Scientist: A histidine sits among the hydrophobic and charged strand residues at this site on small ribosomal subunit protein bS6, from Verrucomicrobiae. Facing it is an 86-residue minibinder.

The target sequence is: MKRKYEGVYVLKMQGQEEGVEEMVGSITKELESSGAALEQIDRLGRREFANTNHAKQSHGYYVQFQFEAEPAAIENVEARLKLNDQVMLQHYRRL

The starting binder is: MEDVIEYLVRYQQRASRENGVRPMPDSELRRLLREIIRDVRSKEKPDDAVIGEVVMKYMKQTDNKVVQFILMLLYVNIRREYRARQ

The predicted pose of the binder on its target:
């Protein structure tokens, strides 16, 4: 039985937002290939991390998906996205 | 919001272990999350942008990537609460 979920992702920033849209598309494809029905994608934006002792700034880009999926699909999507080094963190919660 | 706070505190325990990050003490994280919520509630009509600005202020105070993610999860939950009031 499908249930409503949210997924929140931190995407690696490499100084250009072009890669962000490719990653949003990749997350979309993984969700849909696992049987999810997408309802909403919300681009929460880039956030600068605190700089402490490094010259380079560190950034993440946050995106929220809302979708319907069977619970088993979440495990599959999470496992596949863990193989993608552009996805720094991912979190799923049933709504 | 207390149920969300406790959820996020428990999530930090697992997420920090999985990512090799030293967790913020639970009591310190609870205080931080409650402080952010109070800060948001002190605004007259917080919309998504205002809520985001408040959360960003606290995200800039830490380099703990798990805590930063938790603050964005808090942002999503606060935003959902305010949208439900309409």
């Amino acid at each position: 039985m499908k249930r409503k979920y949210e997924g929140v992702y931190v995407l690696k920033m490499q100084g250009q937002e072009e890669g962000v849209e490719e990653m949003v598309g990749s997350i979309t494809k993984e969700l849909e290939s696992s049987g999810a029905a997408l309802e909403q994608i919300d681009r929460l934006g880039r956030r600068e991390f605190a700089n402490t002792n490094h010259a380079k700034q560190s950034h993440g880009y946050y995106v929220q998906f809302q979708f319907e999926a069977e619970p088993a699909a979440i495990e599959n999507v999470e496992a596949r996205l863990k193989l993608n080094d552009q996805v720094m963190l991912q979190h799923y919660r049933r709504l | 919001m207390e149920d969300v706070i406790e959820y996020l505190v428990r999530y930090q325990q697992r997420a920090s272990r999985e990512n090799g990050v030293r967790p913020m003490p639970d009591s310190e994280l609870r205080r931080l999350l409650r402080e952010i919520i109070r800060d948001v509630r002190s605004k007259e009509k917080p919309d998504d942008a205002v809520i985001g600005e408040v959360v960003m202020k606290y995200m800039k105070q830490t380099d703990n990537k798990v805590v930063q993610f938790i603050l964005m999860l808090l942002y999503v939950n606060i935003r959902r609460e305010y949208r439900a009031r309409q």

Colleague: All the structures and outcomes here are computed predictions, with no experimental test behind them.

Scientist: Each trial is compared with the incumbent, the best design so far. Binder Arg80, on helix 4, forms a salt bridge with target Glu6 but lies near the positive Arg93. How would you characterise Arg80 to Tyr?

Colleague: Impaired binding is predicted. Tyrosine hydrogen-bonds to target Glu6, Gln64 and Gln66 and touches Leu95, while binder Arg79 loses its bond to Gln64. The ring may fit awkwardly, but the contacts don't settle why.

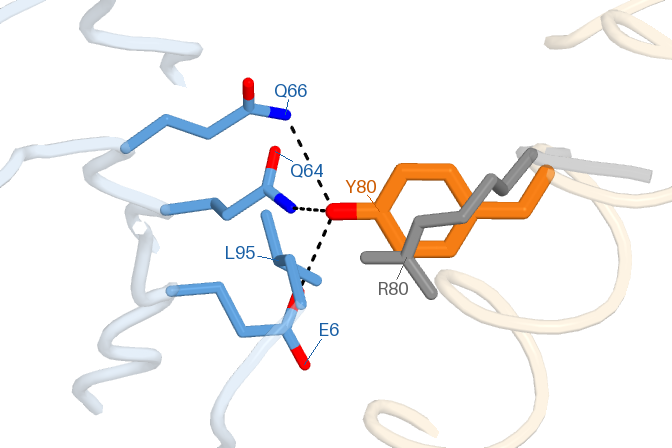
Arg80 to Tyr, with the old side chain gray, the new one orange, and target Glu6, Gln64, Gln66 and Leu95 blue. Dashes in these pictures mark polar contacts in a single prediction; the text follows the consensus of the predictions, so the two can differ.

Scientist: Binder Val76, on helix 4, grazes target Glu6, Val8, Leu44 and Gln64. Would Val76 to Lys make the binder better?

Colleague: Probably not; it looks far worse. No reliable bound arrangement emerges. Perhaps a long, charged side chain cannot be accommodated in this partly hydrophobic spot.

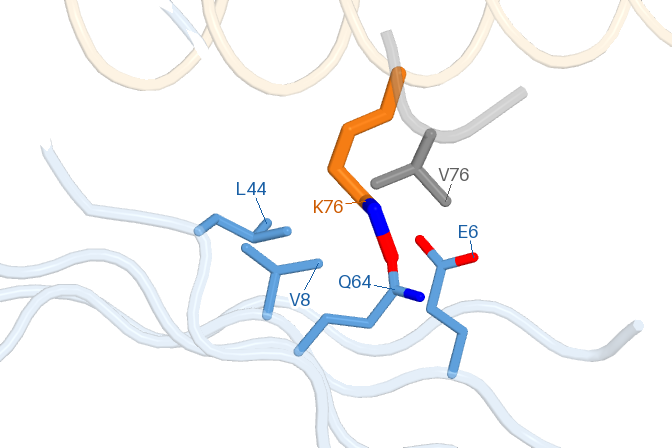
Val76 to Lys, with target Glu6, Val8, Leu44 and Gln64.

Scientist: Binder Gln68, on helix 4, rests against target Phe49. What affinity change is expected for Gln68 to Ala?

Colleague: A predicted increase, making this the incumbent. Alanine still touches Phe49, binder Lys65 joins it, and binder Thr62 gains a backbone-to-backbone hydrogen bond with target Ala50. The smaller side chain probably lets that target loop settle closer.

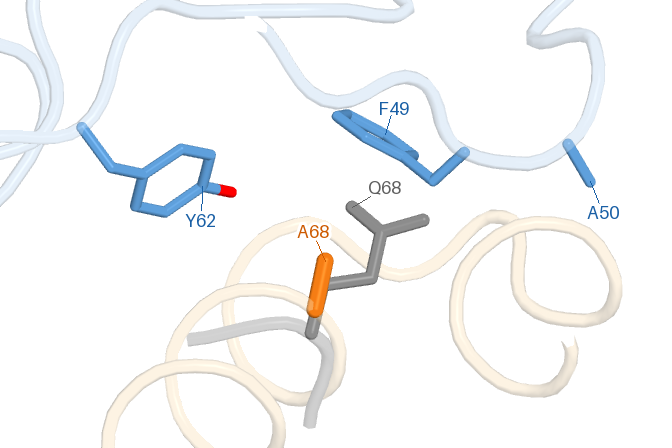
Gln68 to Ala, with target Phe49, Ala50 and Tyr62.

Scientist: Back at binder Val76 and its light contacts, characterise Val76 to Leu.

Colleague: Essentially unchanged binding is predicted, so valine stays. Leucine meets target Val8 and Leu44 more fully, while binder Arg79 loses its bond to target Gln64. There seems to be room for a larger hydrophobe, but no reward.

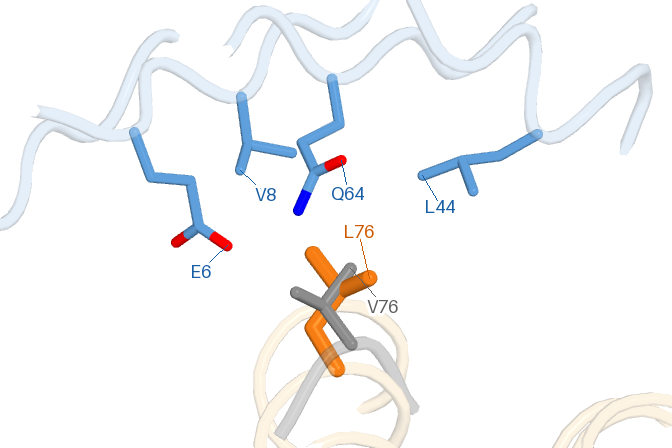
Val76 to Leu, with target Glu6, Val8, Leu44 and Gln64.

Scientist: Binder Tyr11, on helix 1, leans on target His91; binder Asn64, in a loop, brushes target Phe49; and binder Asn77, on helix 4, hydrogen-bonds to target Arg93. Would Tyr11 to Asn, Asn64 to Ile and Asn77 to Tyr together help?

Colleague: Probably not; the combination looks far worse. Asn11 and Tyr77 both hydrogen-bond to target His91, while binder Tyr7 loses its own bond there. Tyr77 also lies against target Arg93, Ile64 finds no lasting partner, and binder Glu18 nears the like-charged target Glu78. No single edit can be blamed.

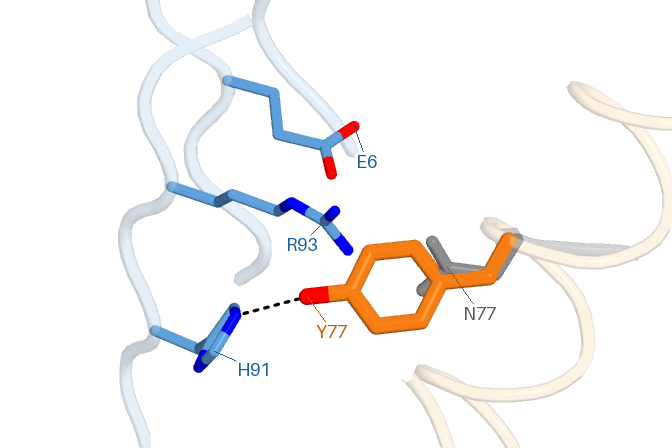
Asn77 to Tyr, with target Glu6, His91 and Arg93.

Scientist: What is the expected affinity change for binder Tyr11 to His alone, replacing the ring against target His91?

Colleague: A predicted decrease. Histidine keeps that contact and adds a hydrogen bond to His91, which suggests that the bond cannot substitute for tyrosine's larger surface.

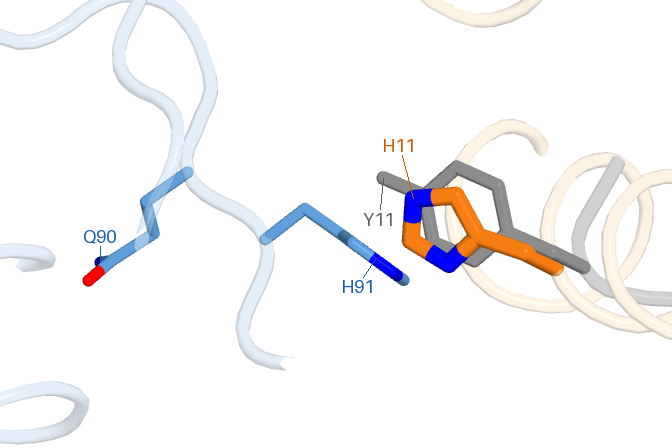
Tyr11 to His, with target Gln90 and His91.

Scientist: Binder Met56, on helix 3, lies against target Arg47. Characterise the outcome of Met56 to Gln.

Colleague: Improved binding is predicted, and the edit is carried forward. Glutamine retains the Arg47 contact and hydrogen-bonds to the backbone of target Glu48. An amide plausibly suits this polar spot better.

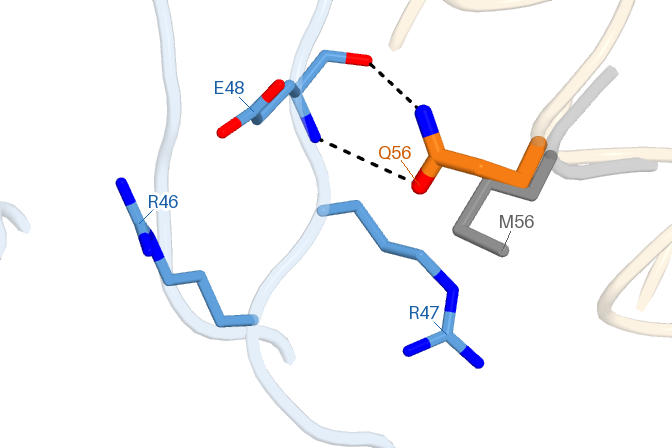
Met56 to Gln, with target Arg46, Arg47 and Glu48.

Scientist: Binder Met59, on the same helix, touches target Arg47 and Tyr62. Would Met59 to Arg be better?

Colleague: Probably not; it looks worse. Arginine keeps both contacts and hydrogen-bonds to Tyr62, but puts positive charge beside Arg47. Binder Glu18 gains a salt bridge with target Lys82, yet binder Thr62, Asp63 and Lys65 lose their hold on target Ala50 and Phe49. Repulsion may be shifting this region.

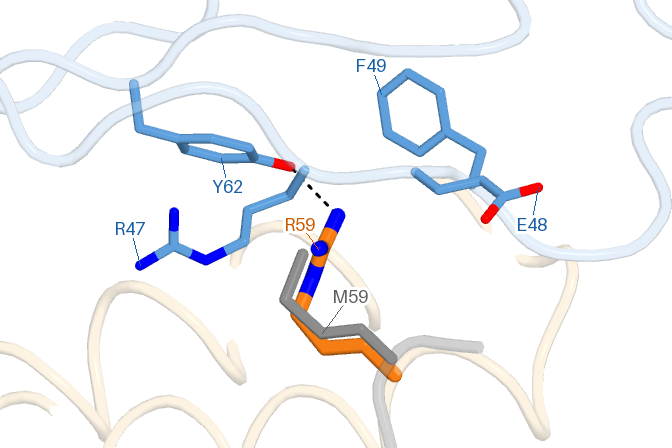
Met59 to Arg, with target Arg47, Glu48, Phe49 and Tyr62.

Scientist: Binder Ala68 sits against target Phe49. What affinity change should we expect from Ala68 to Ile?

Colleague: A large predicted decrease. Isoleucine only skims target Tyr62. Binder Asp63 and Lys65 lose their contacts with the target loop, and binder Gln56 switches its hydrogen bond from target Glu48 to Arg47. As with glutamine at 68, bulk probably holds the loop away.

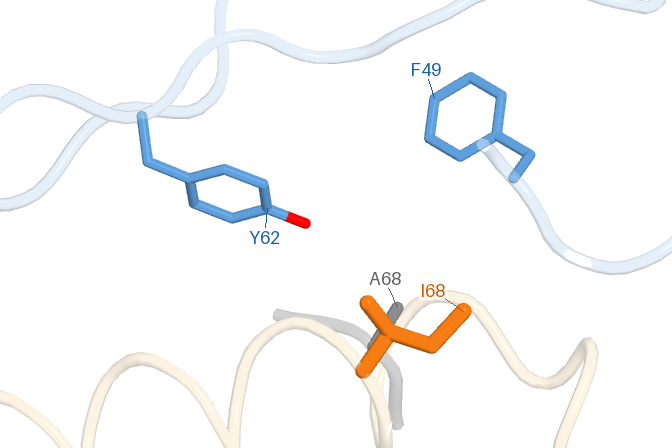
Ala68 to Ile, with target Phe49 and Tyr62.

Scientist: Binder Tyr75, on helix 4, only brushes target Leu44 and Arg47. How would you characterise Tyr75 to Ala?

Colleague: Modelled binding is impaired. Alanine makes no lasting target contact, and binder Arg79 loses its bond to target Gln64. These small changes explain little; the ring might help support the binder's own fold.

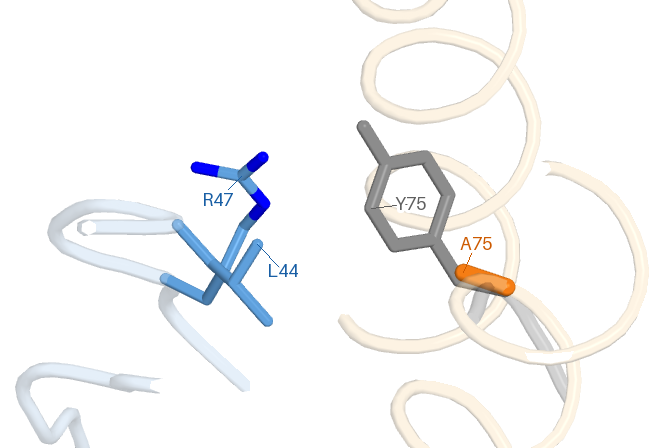
Tyr75 to Ala, with target Leu44 and Arg47.

Scientist: Binder Tyr7, on helix 1, touches and hydrogen-bonds to target His91. Binder Ile36, on helix 2, has no stable target contact, and binder Leu73, on helix 4, meets target Val8 and His91. Would Tyr7 to Glu, Ile36 to Val and Leu73 to Val improve things?

Colleague: Probably, yes, and all three enter the incumbent. Binder Glu7 and Asp3 form salt bridges with target Arg93. Binder Leu8 reaches target His91, and binder Tyr11 bonds to the backbone of target Gln90. Val73 keeps leucine's partners, Val36 stays out of contact, and binder Gln56 eases off target Arg47. Charge pairing is a plausible reason, though no edit is isolated.

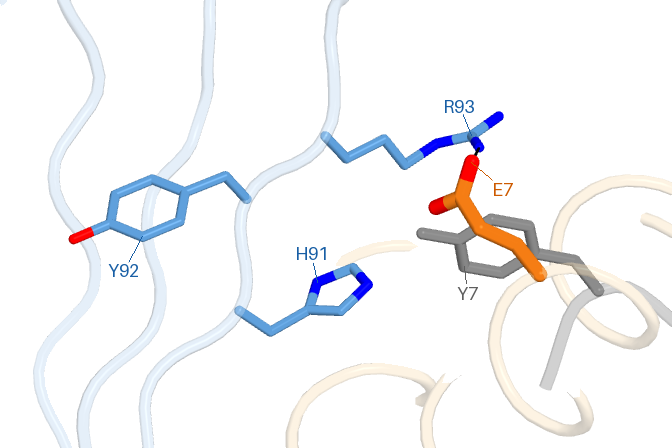
Tyr7 to Glu, with target His91, Tyr92 and Arg93.

Scientist: Binder Arg79, on helix 4, has a salt bridge to target Asp42 and a hydrogen bond to target Gln64. What is the expected affinity change for Arg79 to Leu?

Colleague: None to speak of is predicted, so arginine stays. Leucine holds no target contact. Those polar links may add little because water competes for them.

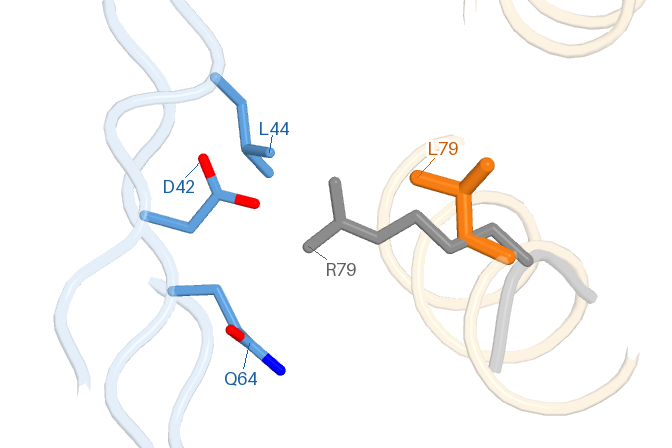
Arg79 to Leu, with target Asp42, Leu44 and Gln64.

Scientist: Binder Lys65, at the start of helix 4, rests on target Phe49. Characterise Lys65 to Glu.

Colleague: Computed binding is about unchanged, and the incumbent stands. Glutamate also rests on Phe49, so the contact probably depends on the side chain's carbons more than its charge.

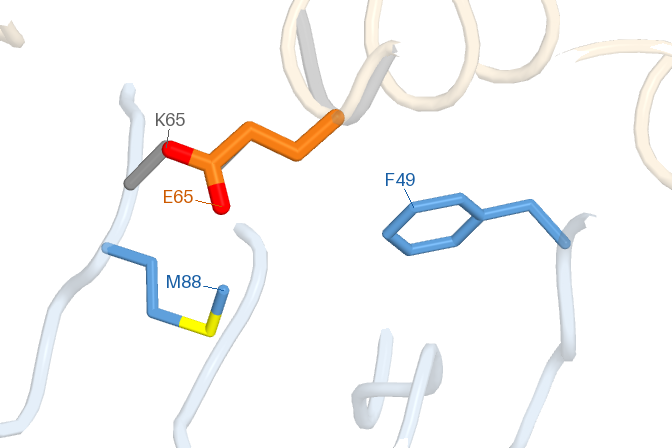
Lys65 to Glu, with target Phe49 and Met88.

Scientist: Binder Phe69, on helix 4, nestles among target Val8, Tyr9, Val10, Tyr62, Leu89, Gln90 and His91. Binder Tyr11 now engages target Gln90 and His91, and binder Lys65 touches target Phe49. Would Tyr11 to His, Lys65 to Thr and Phe69 to Tyr make a better binder?

Colleague: Probably not; it looks far worse. Tyr69 hydrogen-bonds to the target backbone at Val8, Gln90 and His91 but leaves Tyr9 and Tyr62. Thr65 keeps target Phe49, and His11 gives up target Gln90, joining binder Glu7 in bonding to His91. Binder Leu8 and Val66 lose their packing. Burying a hydroxyl may be costly, but His11 is already unfavorable alone, so the blame can't be apportioned.

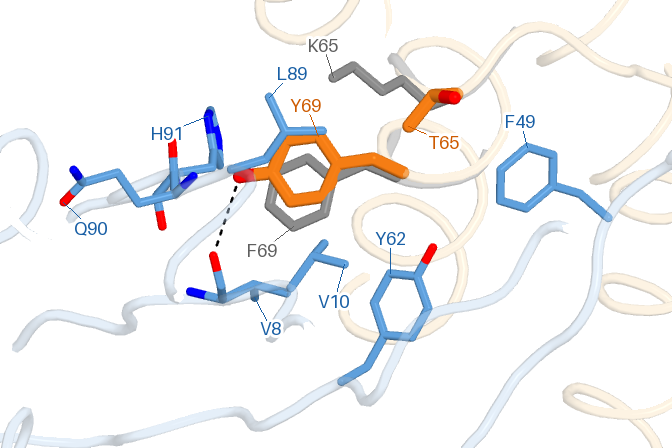
Phe69 to Tyr and Lys65 to Thr, with target Val8, Val10, Phe49, Tyr62, Leu89, Gln90 and His91.

Scientist: Binder Gln56 now merely grazes target Arg47. What affinity change is expected for Gln56 to Ser?

Colleague: Hardly any is predicted, so glutamine remains. Serine also grazes Arg47, while binder Val66 loses contact with target Leu89. The incumbent already lacks the earlier bond to target Glu48, so there may be little to lose.

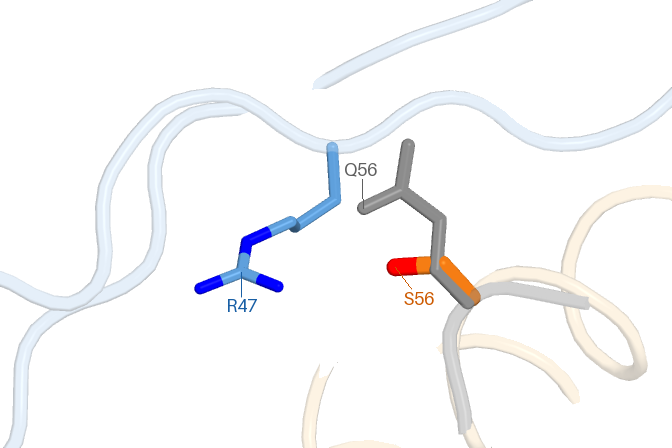
Gln56 to Ser, with target Arg47.

Scientist: Binder Arg80 still pairs with target Glu6, near target Arg93. Characterise Arg80 to Glu.

Colleague: Predicted binding is about the same, and arginine stays. Glutamate just reaches target Gln66, and binder Arg79 loses its bond to target Gln64. Relief of repulsion may offset the lost salt bridge. That suggests tyrosine's trouble here lies in its shape.

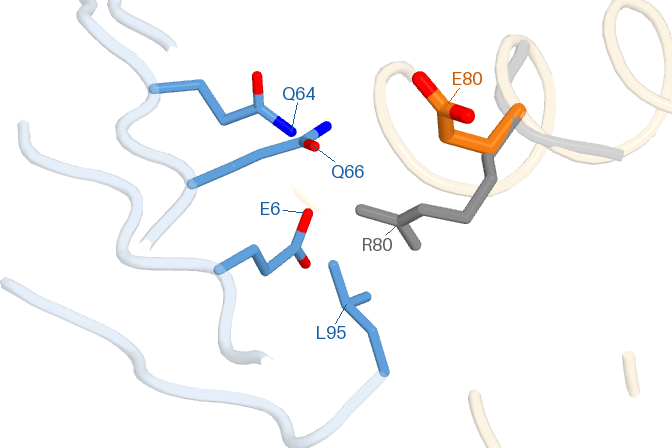
Arg80 to Glu, with target Glu6, Gln64, Gln66 and Leu95.

Scientist: Which design is best overall?

Colleague: The one carrying Tyr7 to Glu, Ile36 to Val, Met56 to Gln, Gln68 to Ala and Leu73 to Val. It is predicted to be far better than the start, with a confidently modelled interface.

Its sequence is: MEDVIEELVRYQQRASRENGVRPMPDSELRRLLREVIRDVRSKEKPDDAVIGEVVQKYMKQTDNKVVAFILMVLYVNIRREYRARQ

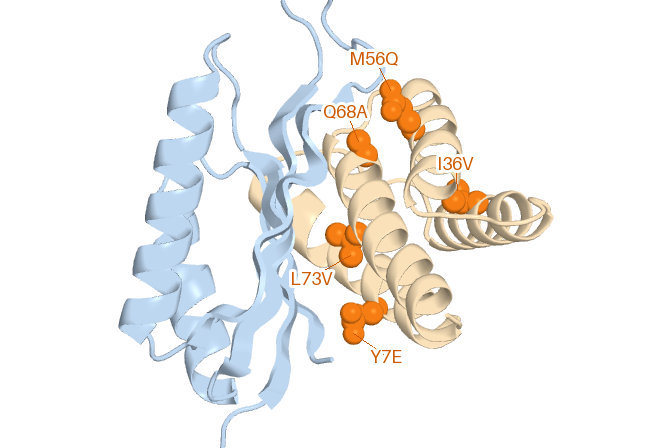
The final complex, with the target pale blue, the binder pale orange, and side chains that differ from the start as orange spheres.

Scientist: So what does this target want from a binder?

Colleague: The predictions favor a hydrophobic center on helix 4, with binder Phe69, Met72 and Val73 covering the target's strands. They favor a small residue at binder position 68 beside target Phe49, tyrosine at 11 against target His91, and a neutral polar residue at 56. They prefer methionine to arginine at 59 and tyrosine to alanine at 75. Acidic residues facing target Arg93 also look useful, though that evidence comes from combined edits.

The charged side chains at binder positions 65, 79 and 80 each appear replaceable. The predictions argue against bulk at 68, lysine in place of a modest hydrophobe at 76, tyrosine at 80 and, less certainly, a hydroxyl at 69. Across the site, they tend to favor close fit and compatible charge over simply adding hydrogen bonds.